Client: The target is NADH:ubiquinone oxidoreductase 30kDa subunit domain-containing protein, from Desulfovibrionaceae.

Target sequence: MFANEQAVSVDTLIPECQKRFDEGLRLVGVSVVELKKDDAFDLLYHFDKDLELSHLRLTVPRLEPVPSISGVYFPALLYENEIKDQFGVNFQNILIDFGCTLYLEPEVVKSPFCTFTYVKKEKGKEEA

Starting minibinder: GRYMILIPISPDDKYIESIEIIEEDDKLKAIVYFSDGSKALIIVPKGSEVRVKDNNDIYIKYN

Predicted starting complex, target first:
């Protein structure tokens, strides 16, 4: 077990992420480890504050629904989609894909909206 | 300055066989292949460095 690591469950993941967000920790990475003998995944969420790293560890059976943390930490959207695509982790409620919400630049796209949701997107990302 | 992240490995029945580094526009991915055929994926910001410490500990220098 590593220093500055806390184990969580699917029921405590979001509250623990929210606590860290409120304390000003930054999400700097997400990792997944396949646990073949247990048919499970270890998900690790990496946080930073003042050069102090800390981690949340979530161990789940392969098909267990995992709540998305993208509603707390927006960058997790990209990590979770990648992990879902490559490992098949069953993430729920990922703050969503390009279909309805990826117009993070509301002034850019004039396509019909299914359920109109804009999220403002700042510089460093251009209009597609 | 940046801190290195020590990524835990399932320690008791497998070893790292290889690591594939993929650099994309805004991120670095490390795909770790273990001796039992399982794998891991580490996703961190672009500019990070990946190292293997000793036999089986992965660490990433986050910048």
């Amino acid at each position: 077990m590593f220093a500055n690591e806390q184990a969580v469950s699917v029921d405590t993941l979001i509250p623990e992420c929210q606590k860290r967000f409120d304390e000003g920790l930054r999400l700097v990475g997400v990792s997944v480890v396949e646990l073949k003998k247990d048919d499970a995944f270890d998900l690790l969420y990496h946080f930073d504050k003042d050069l102090e790293l800390s981690h949340l560890r979530l161990t789940v059976p392969r098909l267990e629904p995992v709540p998305s943390i993208s509603g707390v930490y927006f960058p997790a959207l990209l990590y979770e989609n990648e992990i879902k695509d490559q490992f098949g982790v069953n993430f729920q409620n990922i703050l969503i894909d390009f279909g309805c919400t990826l117009y993070l630049e509301p002034e850019v796209v004039k396509s019909p909206f299914c359920t109109f949701t804009y999220v403002k997107k700042e510089k460093g990302k251009e209009e597609a | 300055g940046r801190y290195m992240i020590l990524i835990p490995i399932s320690p008791d029945d497998k070893y790292i066989e290889s690591i594939e580094i993929i650099e994309e526009d805004d991120k670095l991915k490390a795909i770790v292949y273990f001796s039992d055929g399982s794998k891991a994926l580490i996703i961190v910001p672009k500019g990070s460095e990946v190292r293997v410490k000793d036999n089986n500990d992965i660490y990433i220098k986050y910048n």

Consultant: All structures and binding outcomes here are computed predictions, and none has been measured.

Client: The binder's G1 has no steady target contact. Does G1S give better predicted affinity than the starting design has?

Consultant: No, about equal predicted affinity. S1 makes no steady contact either, which probably explains it, although binder Y62 gains a hydrogen bond to target D48. The start remains the running best.

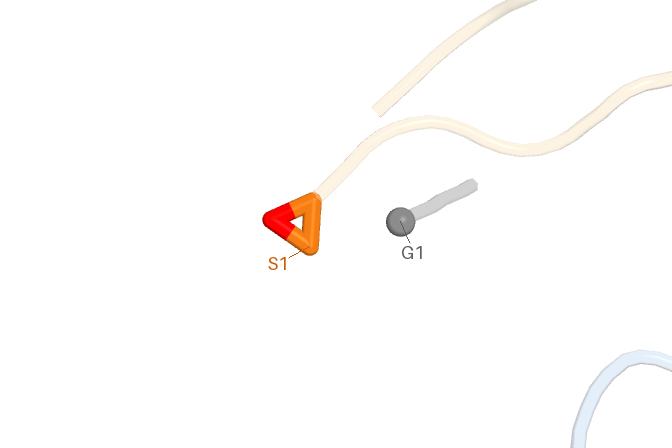
G1S, with no target residue near enough to draw; close-ups show old side chains in gray, new ones in orange and target residues in blue. Only one of the repeated predictions is pictured each time, with dashes for its possible hydrogen bonds; the description keeps to bonds found in a majority of the models.

Client: Binder I31 grazes target Q86, and A40 packs against target V33. Is predicted binding lost with I31V and A40L?

Consultant: Yes, it declines sharply, and no reliable pose emerges. Leucine may crowd the space alanine fills, or valine may support the fold less well, but their effects can't be separated.

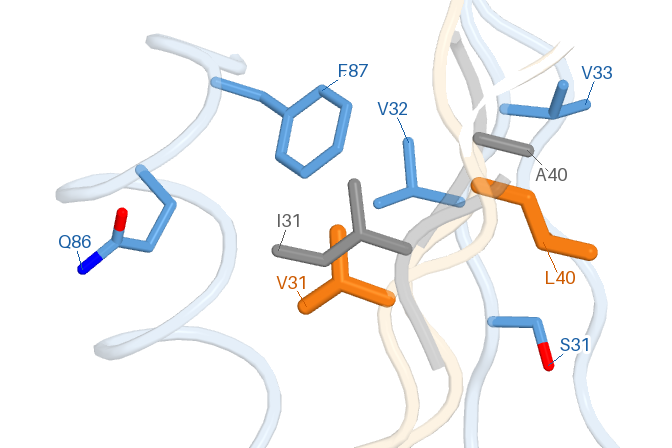
A40L and I31V, with target S31, V32, V33, Q86 and F87.

Client: Binder R2 has no steady contact, and K14 hydrogen-bonds to target E34's backbone. K39 pairs backbones with target E34 and packs on F87; I43 pairs with target V30 and packs on Y79 and E82. Do R2E, K14H, K39E and I43W bring about stronger predicted binding?

Consultant: No, modelled binding weakens greatly, leaving no trustworthy pose. Tryptophan may be too bulky, and glutamate at 39 may repel target E34, but any of these substitutions could be responsible.

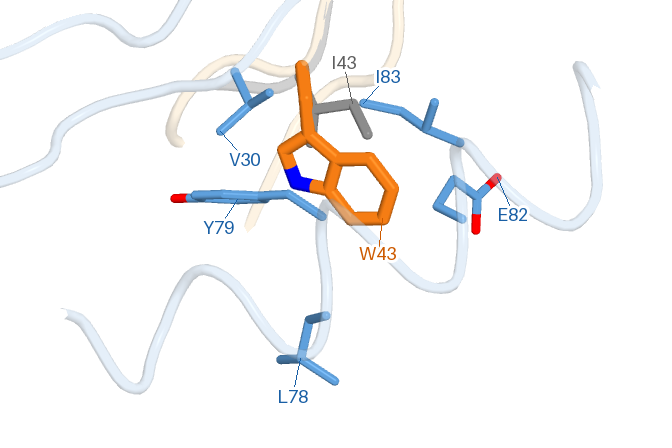
I43W laid onto the earlier pose, with target V30, L78, Y79, E82 and I83.

Client: At those same binder positions, by target F87 and Y79, is it true that K39R and I43V would leave predicted binding unaffected?

Consultant: Yes, essentially unaffected in the prediction. Both keep their backbone pairing. R39 adds a hydrogen bond to target Q86's backbone, while the smaller V43 holds Y79 but loses E82. Binder K27 and Y62 pick up target E82 and D48, so small gains and losses may cancel. Neither substitution is kept.

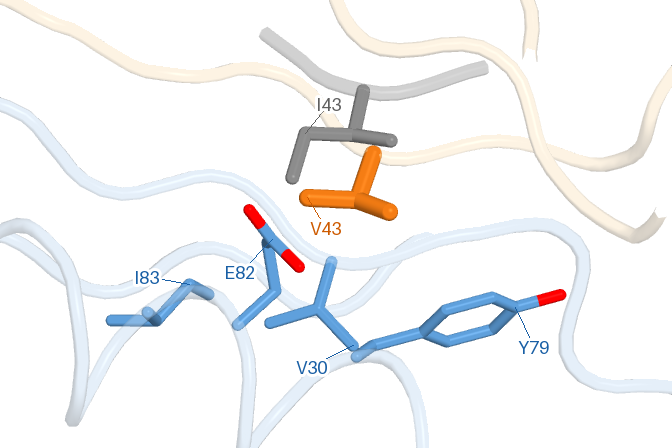
I43V, with target V30, Y79, E82 and I83.

Client: Binder L41 pairs backbones with target V32 and packs against I83 and F87. Say we engineered in L41D. Predicted gain, loss, or no real change?

Consultant: A large predicted loss. D41 keeps the pairing and target F87 but loses I83, which binder I43 now touches. Binder L6 also leaves target F2. Burying a charged carboxylate against a hydrophobic patch is probably costly, even with the backbone bonds intact.

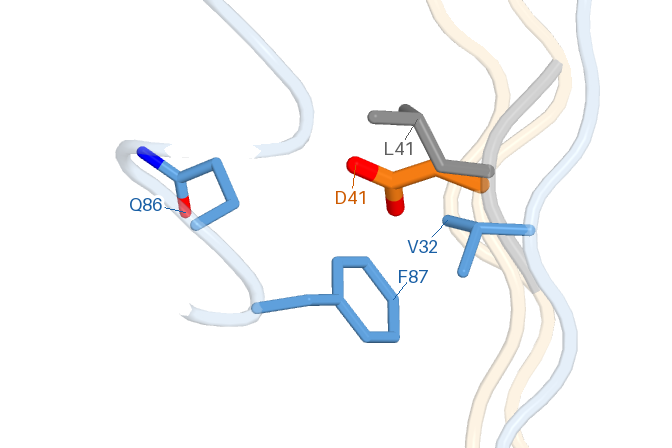
L41D, with target V32, Q86 and F87.

Client: Are G1N and I43K likely to make the binder stickier? Its G1 has no steady partner, and I43 meets target V30, Y79 and E82.

Consultant: No, likely less sticky by prediction. N1 finds no partner. K43 keeps target Y79 and forms a salt bridge with E82, but trades the V30 pairing for a backbone hydrogen bond to S31; binder Y62 loses target V28. The salt bridge may not repay the disturbed pairing, though lysine's effect isn't isolated.

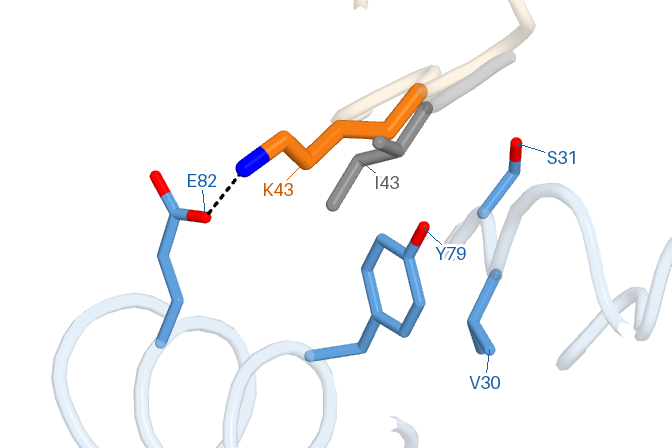
I43K, with target V30, S31, Y79 and E82.

Client: Binder P8, in a loop, rests against target F2, L44 and R57. Does P8R give better predicted affinity than the running best has?

Consultant: No, about equal predicted affinity, so it isn't adopted. R8 retains only target F2, suggesting that proline's other contacts contribute little.

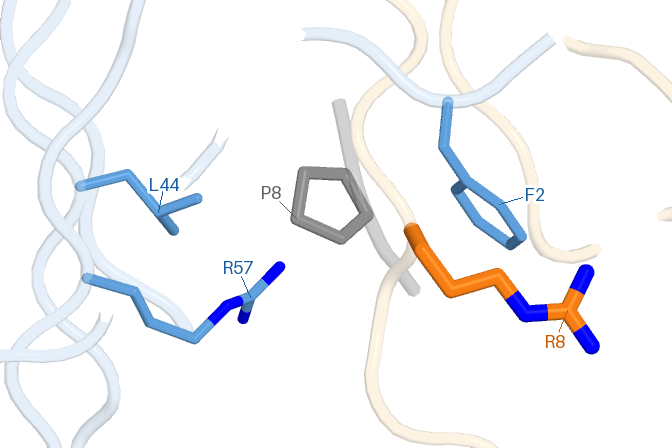
P8R, with target F2, L44 and R57.

Client: Binder K29 packs against target E82 and forms a salt bridge with it. Is predicted binding lost with K29R?

Consultant: Yes, modelled binding declines. R29 keeps both interactions, so the contacts don't explain the drop. Preserving the charge is apparently not enough here.

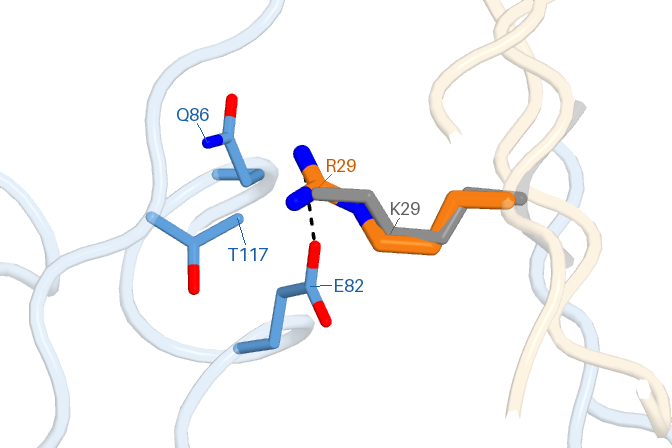
K29R, with target E82, Q86 and T117.

Client: Binder I9 has no steady contact, while I43 lies against target V30, Y79 and E82. Do I9L and I43L bring about stronger predicted binding?

Consultant: Yes, stronger binding is predicted, and this becomes the running best. L9 has no steady contact, but L43 keeps the old ones and adds target I83. Binder D26, K27 and Y62 also gain target L78, E82 and D48, respectively. Leucine, branching farther from the backbone, may fit the target's helical surface better, though I9L could contribute.

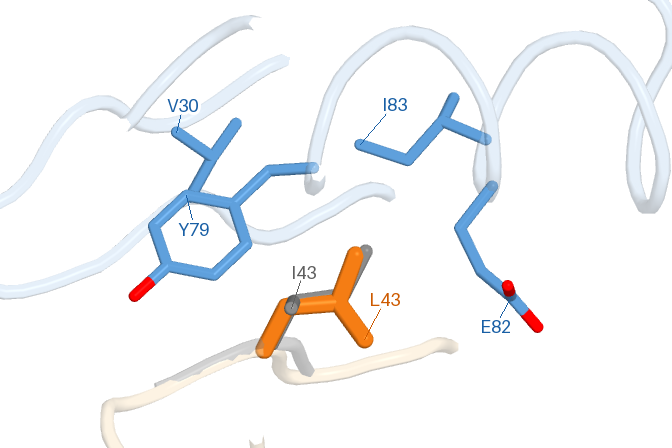
I43L, with target V30, Y79, E82 and I83.

Client: Binder Y3, D13 and G47 now lack steady contacts, and L6 only brushes target F2. Is it true that Y3F, L6G, D13S and G47A would leave predicted binding unaffected?

Consultant: No, predicted binding would drop steeply. F3 packs against target D48, L51 and L53, G6 skims L53 and H55, and S13 and A47 have no steady partners. The pose shifts, and binder D26, K27 and Y62 lose their packing on target L78, E82 and D48. Adding one glycine and removing another may reshape the loops.

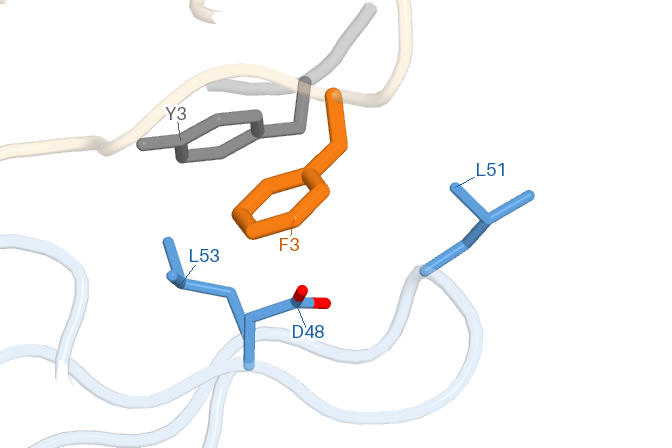
Y3F, with target D48, L51 and L53.

Client: Say we combined K29R, at the salt bridge to target E82, with A40L, beside target V33. Predicted gain, loss, or no real change?

Consultant: A large predicted loss. Both keep their partners, but the pose moves. Binder K14, S38 and K39 each lose an interaction with target E34, despite new contacts from G37 to target K36 and from L41 to target V32. K29R alone cost less on the starting design, so leucine may be prying the strands apart.

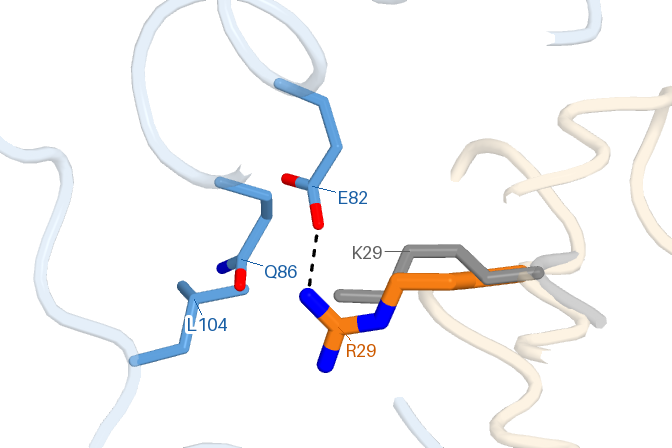
K29R, with target E82, Q86 and L104.

Client: Binder L6 lightly touches target F2, and K46 has no steady contact. Are L6S and K46I likely to make the binder stickier?

Consultant: No, likely less sticky by prediction. S6 still just reaches target F2 and I46 has no steady partner, so the contacts leave this unexplained.

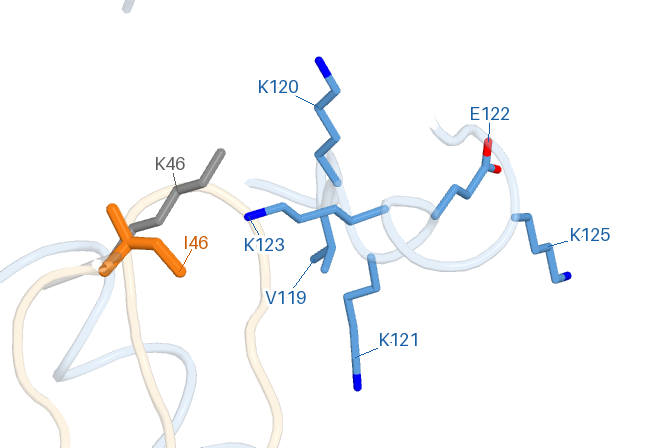
K46I, with target V119, K120, K121, E122, K123 and K125.

Client: Binder P8 now packs on target F2 and L44, and binder V44 grazes target V28, G29 and Y79. Do P8R and V44L give better predicted affinity than the running best has?

Consultant: Yes, better predicted affinity, and both are carried forward. R8 keeps only target F2, while binder L44 makes the same glancing contacts as valine. P8R alone was neutral on the starting design, which points tentatively to V44L, but the contacts show no clear reason.

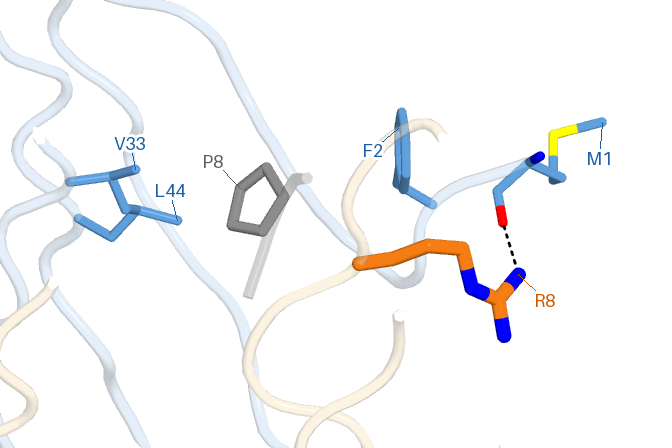
P8R, with target M1, F2, V33 and L44.

Client: Binder R8 packs on target F2, D36 brushes K36, A40 meets V33, and L43 meets V30, Y79, E82 and I83. Is predicted binding lost with R8S, D36E, A40L and L43F?

Consultant: Yes, modelled binding declines greatly. S8 pairs backbones with target M1, E36 has no steady contact, L40 keeps V33, and F43 adds packing on V30. The pose shifts: binder L6 gains target F2, but K14 and S38 lose target E34, and S38 loses K36. A40L again accompanies a loosened grip on E34, suggesting crowding, although phenylalanine may also be too large.

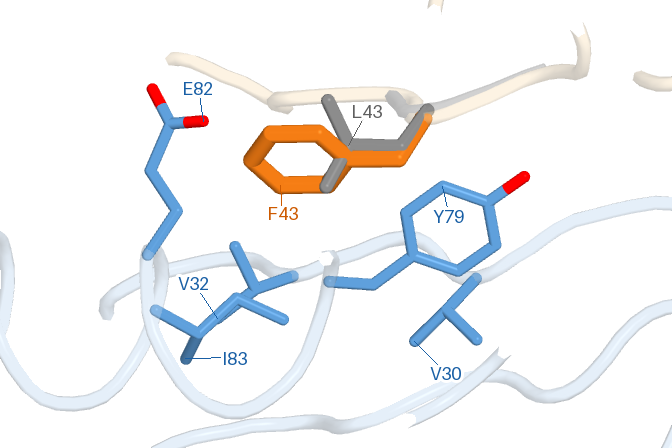
L43F, with target V30, V32, Y79, E82 and I83.

Client: Binder I5 now makes only light contact with target L53 and H55. Does I5K bring about stronger predicted binding?

Consultant: Yes, stronger binding is predicted, giving a new running best. K5 packs against target L53 and hydrogen-bonds to L51's backbone, while binder L44 settles onto target V28. Lysine plausibly suits this spot because its long hydrocarbon stem can pack while its amine reaches a backbone carbonyl.

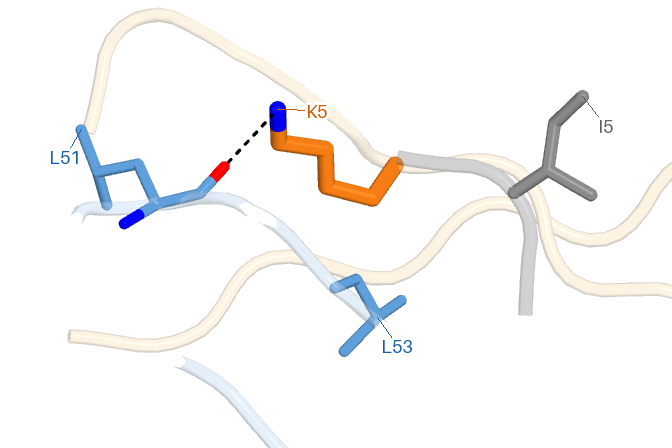
I5K, with target L51 and L53.

Client: Binder K39 still pairs with target E34 and packs on F87. Is it true that K39R alone would leave predicted binding unaffected?

Consultant: Yes, essentially unaffected in the prediction, and the running best stands. R39 keeps those contacts and adds a hydrogen bond to target Q86's backbone. That bond may be worth little because water offers a competing partner.

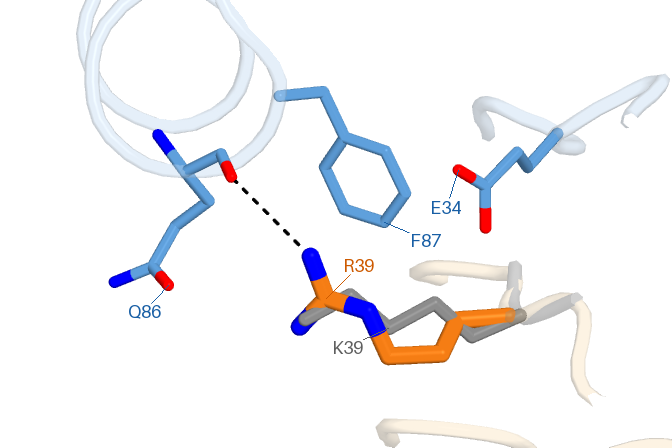
K39R, with target E34, Q86 and F87.

Client: Binder D12 now has no steady contact, S38 packs on target E34 and K36, K39 meets E34 and F87, and I60 packs on L53. Say we engineered in D12E, S38T, K39R and I60V. Predicted gain, loss, or no real change?

Consultant: A predicted gain, and all are kept. E12 packs on target L35 and K36 and hydrogen-bonds to the backbones of K36 and K37. T38 and R39 preserve the old contacts, while V60 only grazes target L53. The pose shifts: binder K5 loses target L51 and L53, M4 takes them over, and L6 gains target H46. Glutamate's longer reach may help, but it isn't isolated.

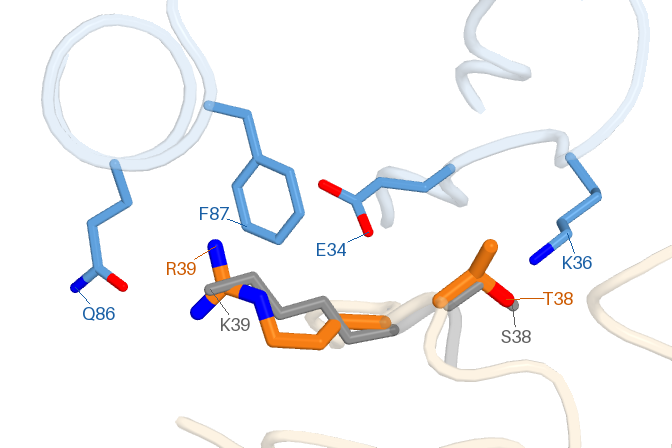
K39R and S38T, with target E34, K36, Q86 and F87.

Client: Which design is best overall, and what does this target want?

Consultant: That last design, predicted to bind far better than the start, with a confidently modelled interface. It carries I5K, P8R, I9L, D12E, S38T, K39R, I43L, V44L and I60V.

Final sequence: GRYMKLIRLSPEDKYIESIEIIEEDDKLKAIVYFSDGTRALILLPKGSEVRVKDNNDIYVKYN

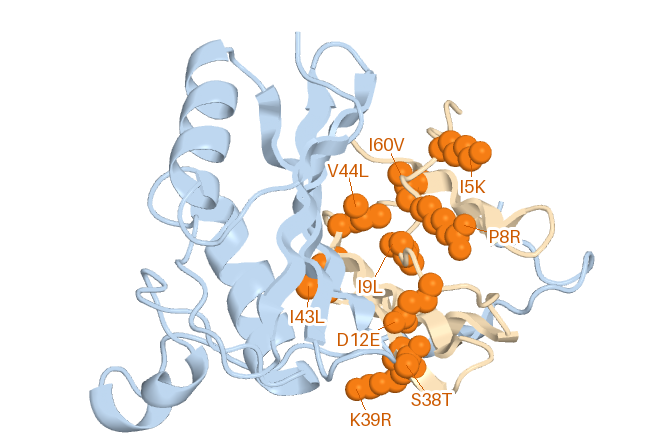
The final complex, with the target pale blue, the binder pale orange and side chains that differ from the start as orange spheres.

Consultant: The predictions favor a binder strand whose positions 39, 41 and 43 pair backbones with target E34, V32 and V30. Its side chains should cover the helical patch of target Y79, I83 and F87: lysine or arginine at 39, leucine at 41, and a medium aliphatic residue at 43, with leucine in the best designs. They also favor alanine at 40 against target V33, and lysine at 29 against target E82.

Around that core, the best model has binder E12 and K14 bonding to the target backbone between E34 and K37, binder L44, P45 and Y62 covering target V28, and binder M4 on target L51 and L53. Lysine at 5 is favored, though its contacts don't survive the final shift.

The predictions argue against aspartate at 41 and arginine at 29. Less certainly, since these came only in combination, they disfavor leucine at 40, lysine or large aromatics at 43, and glycine or serine at 6.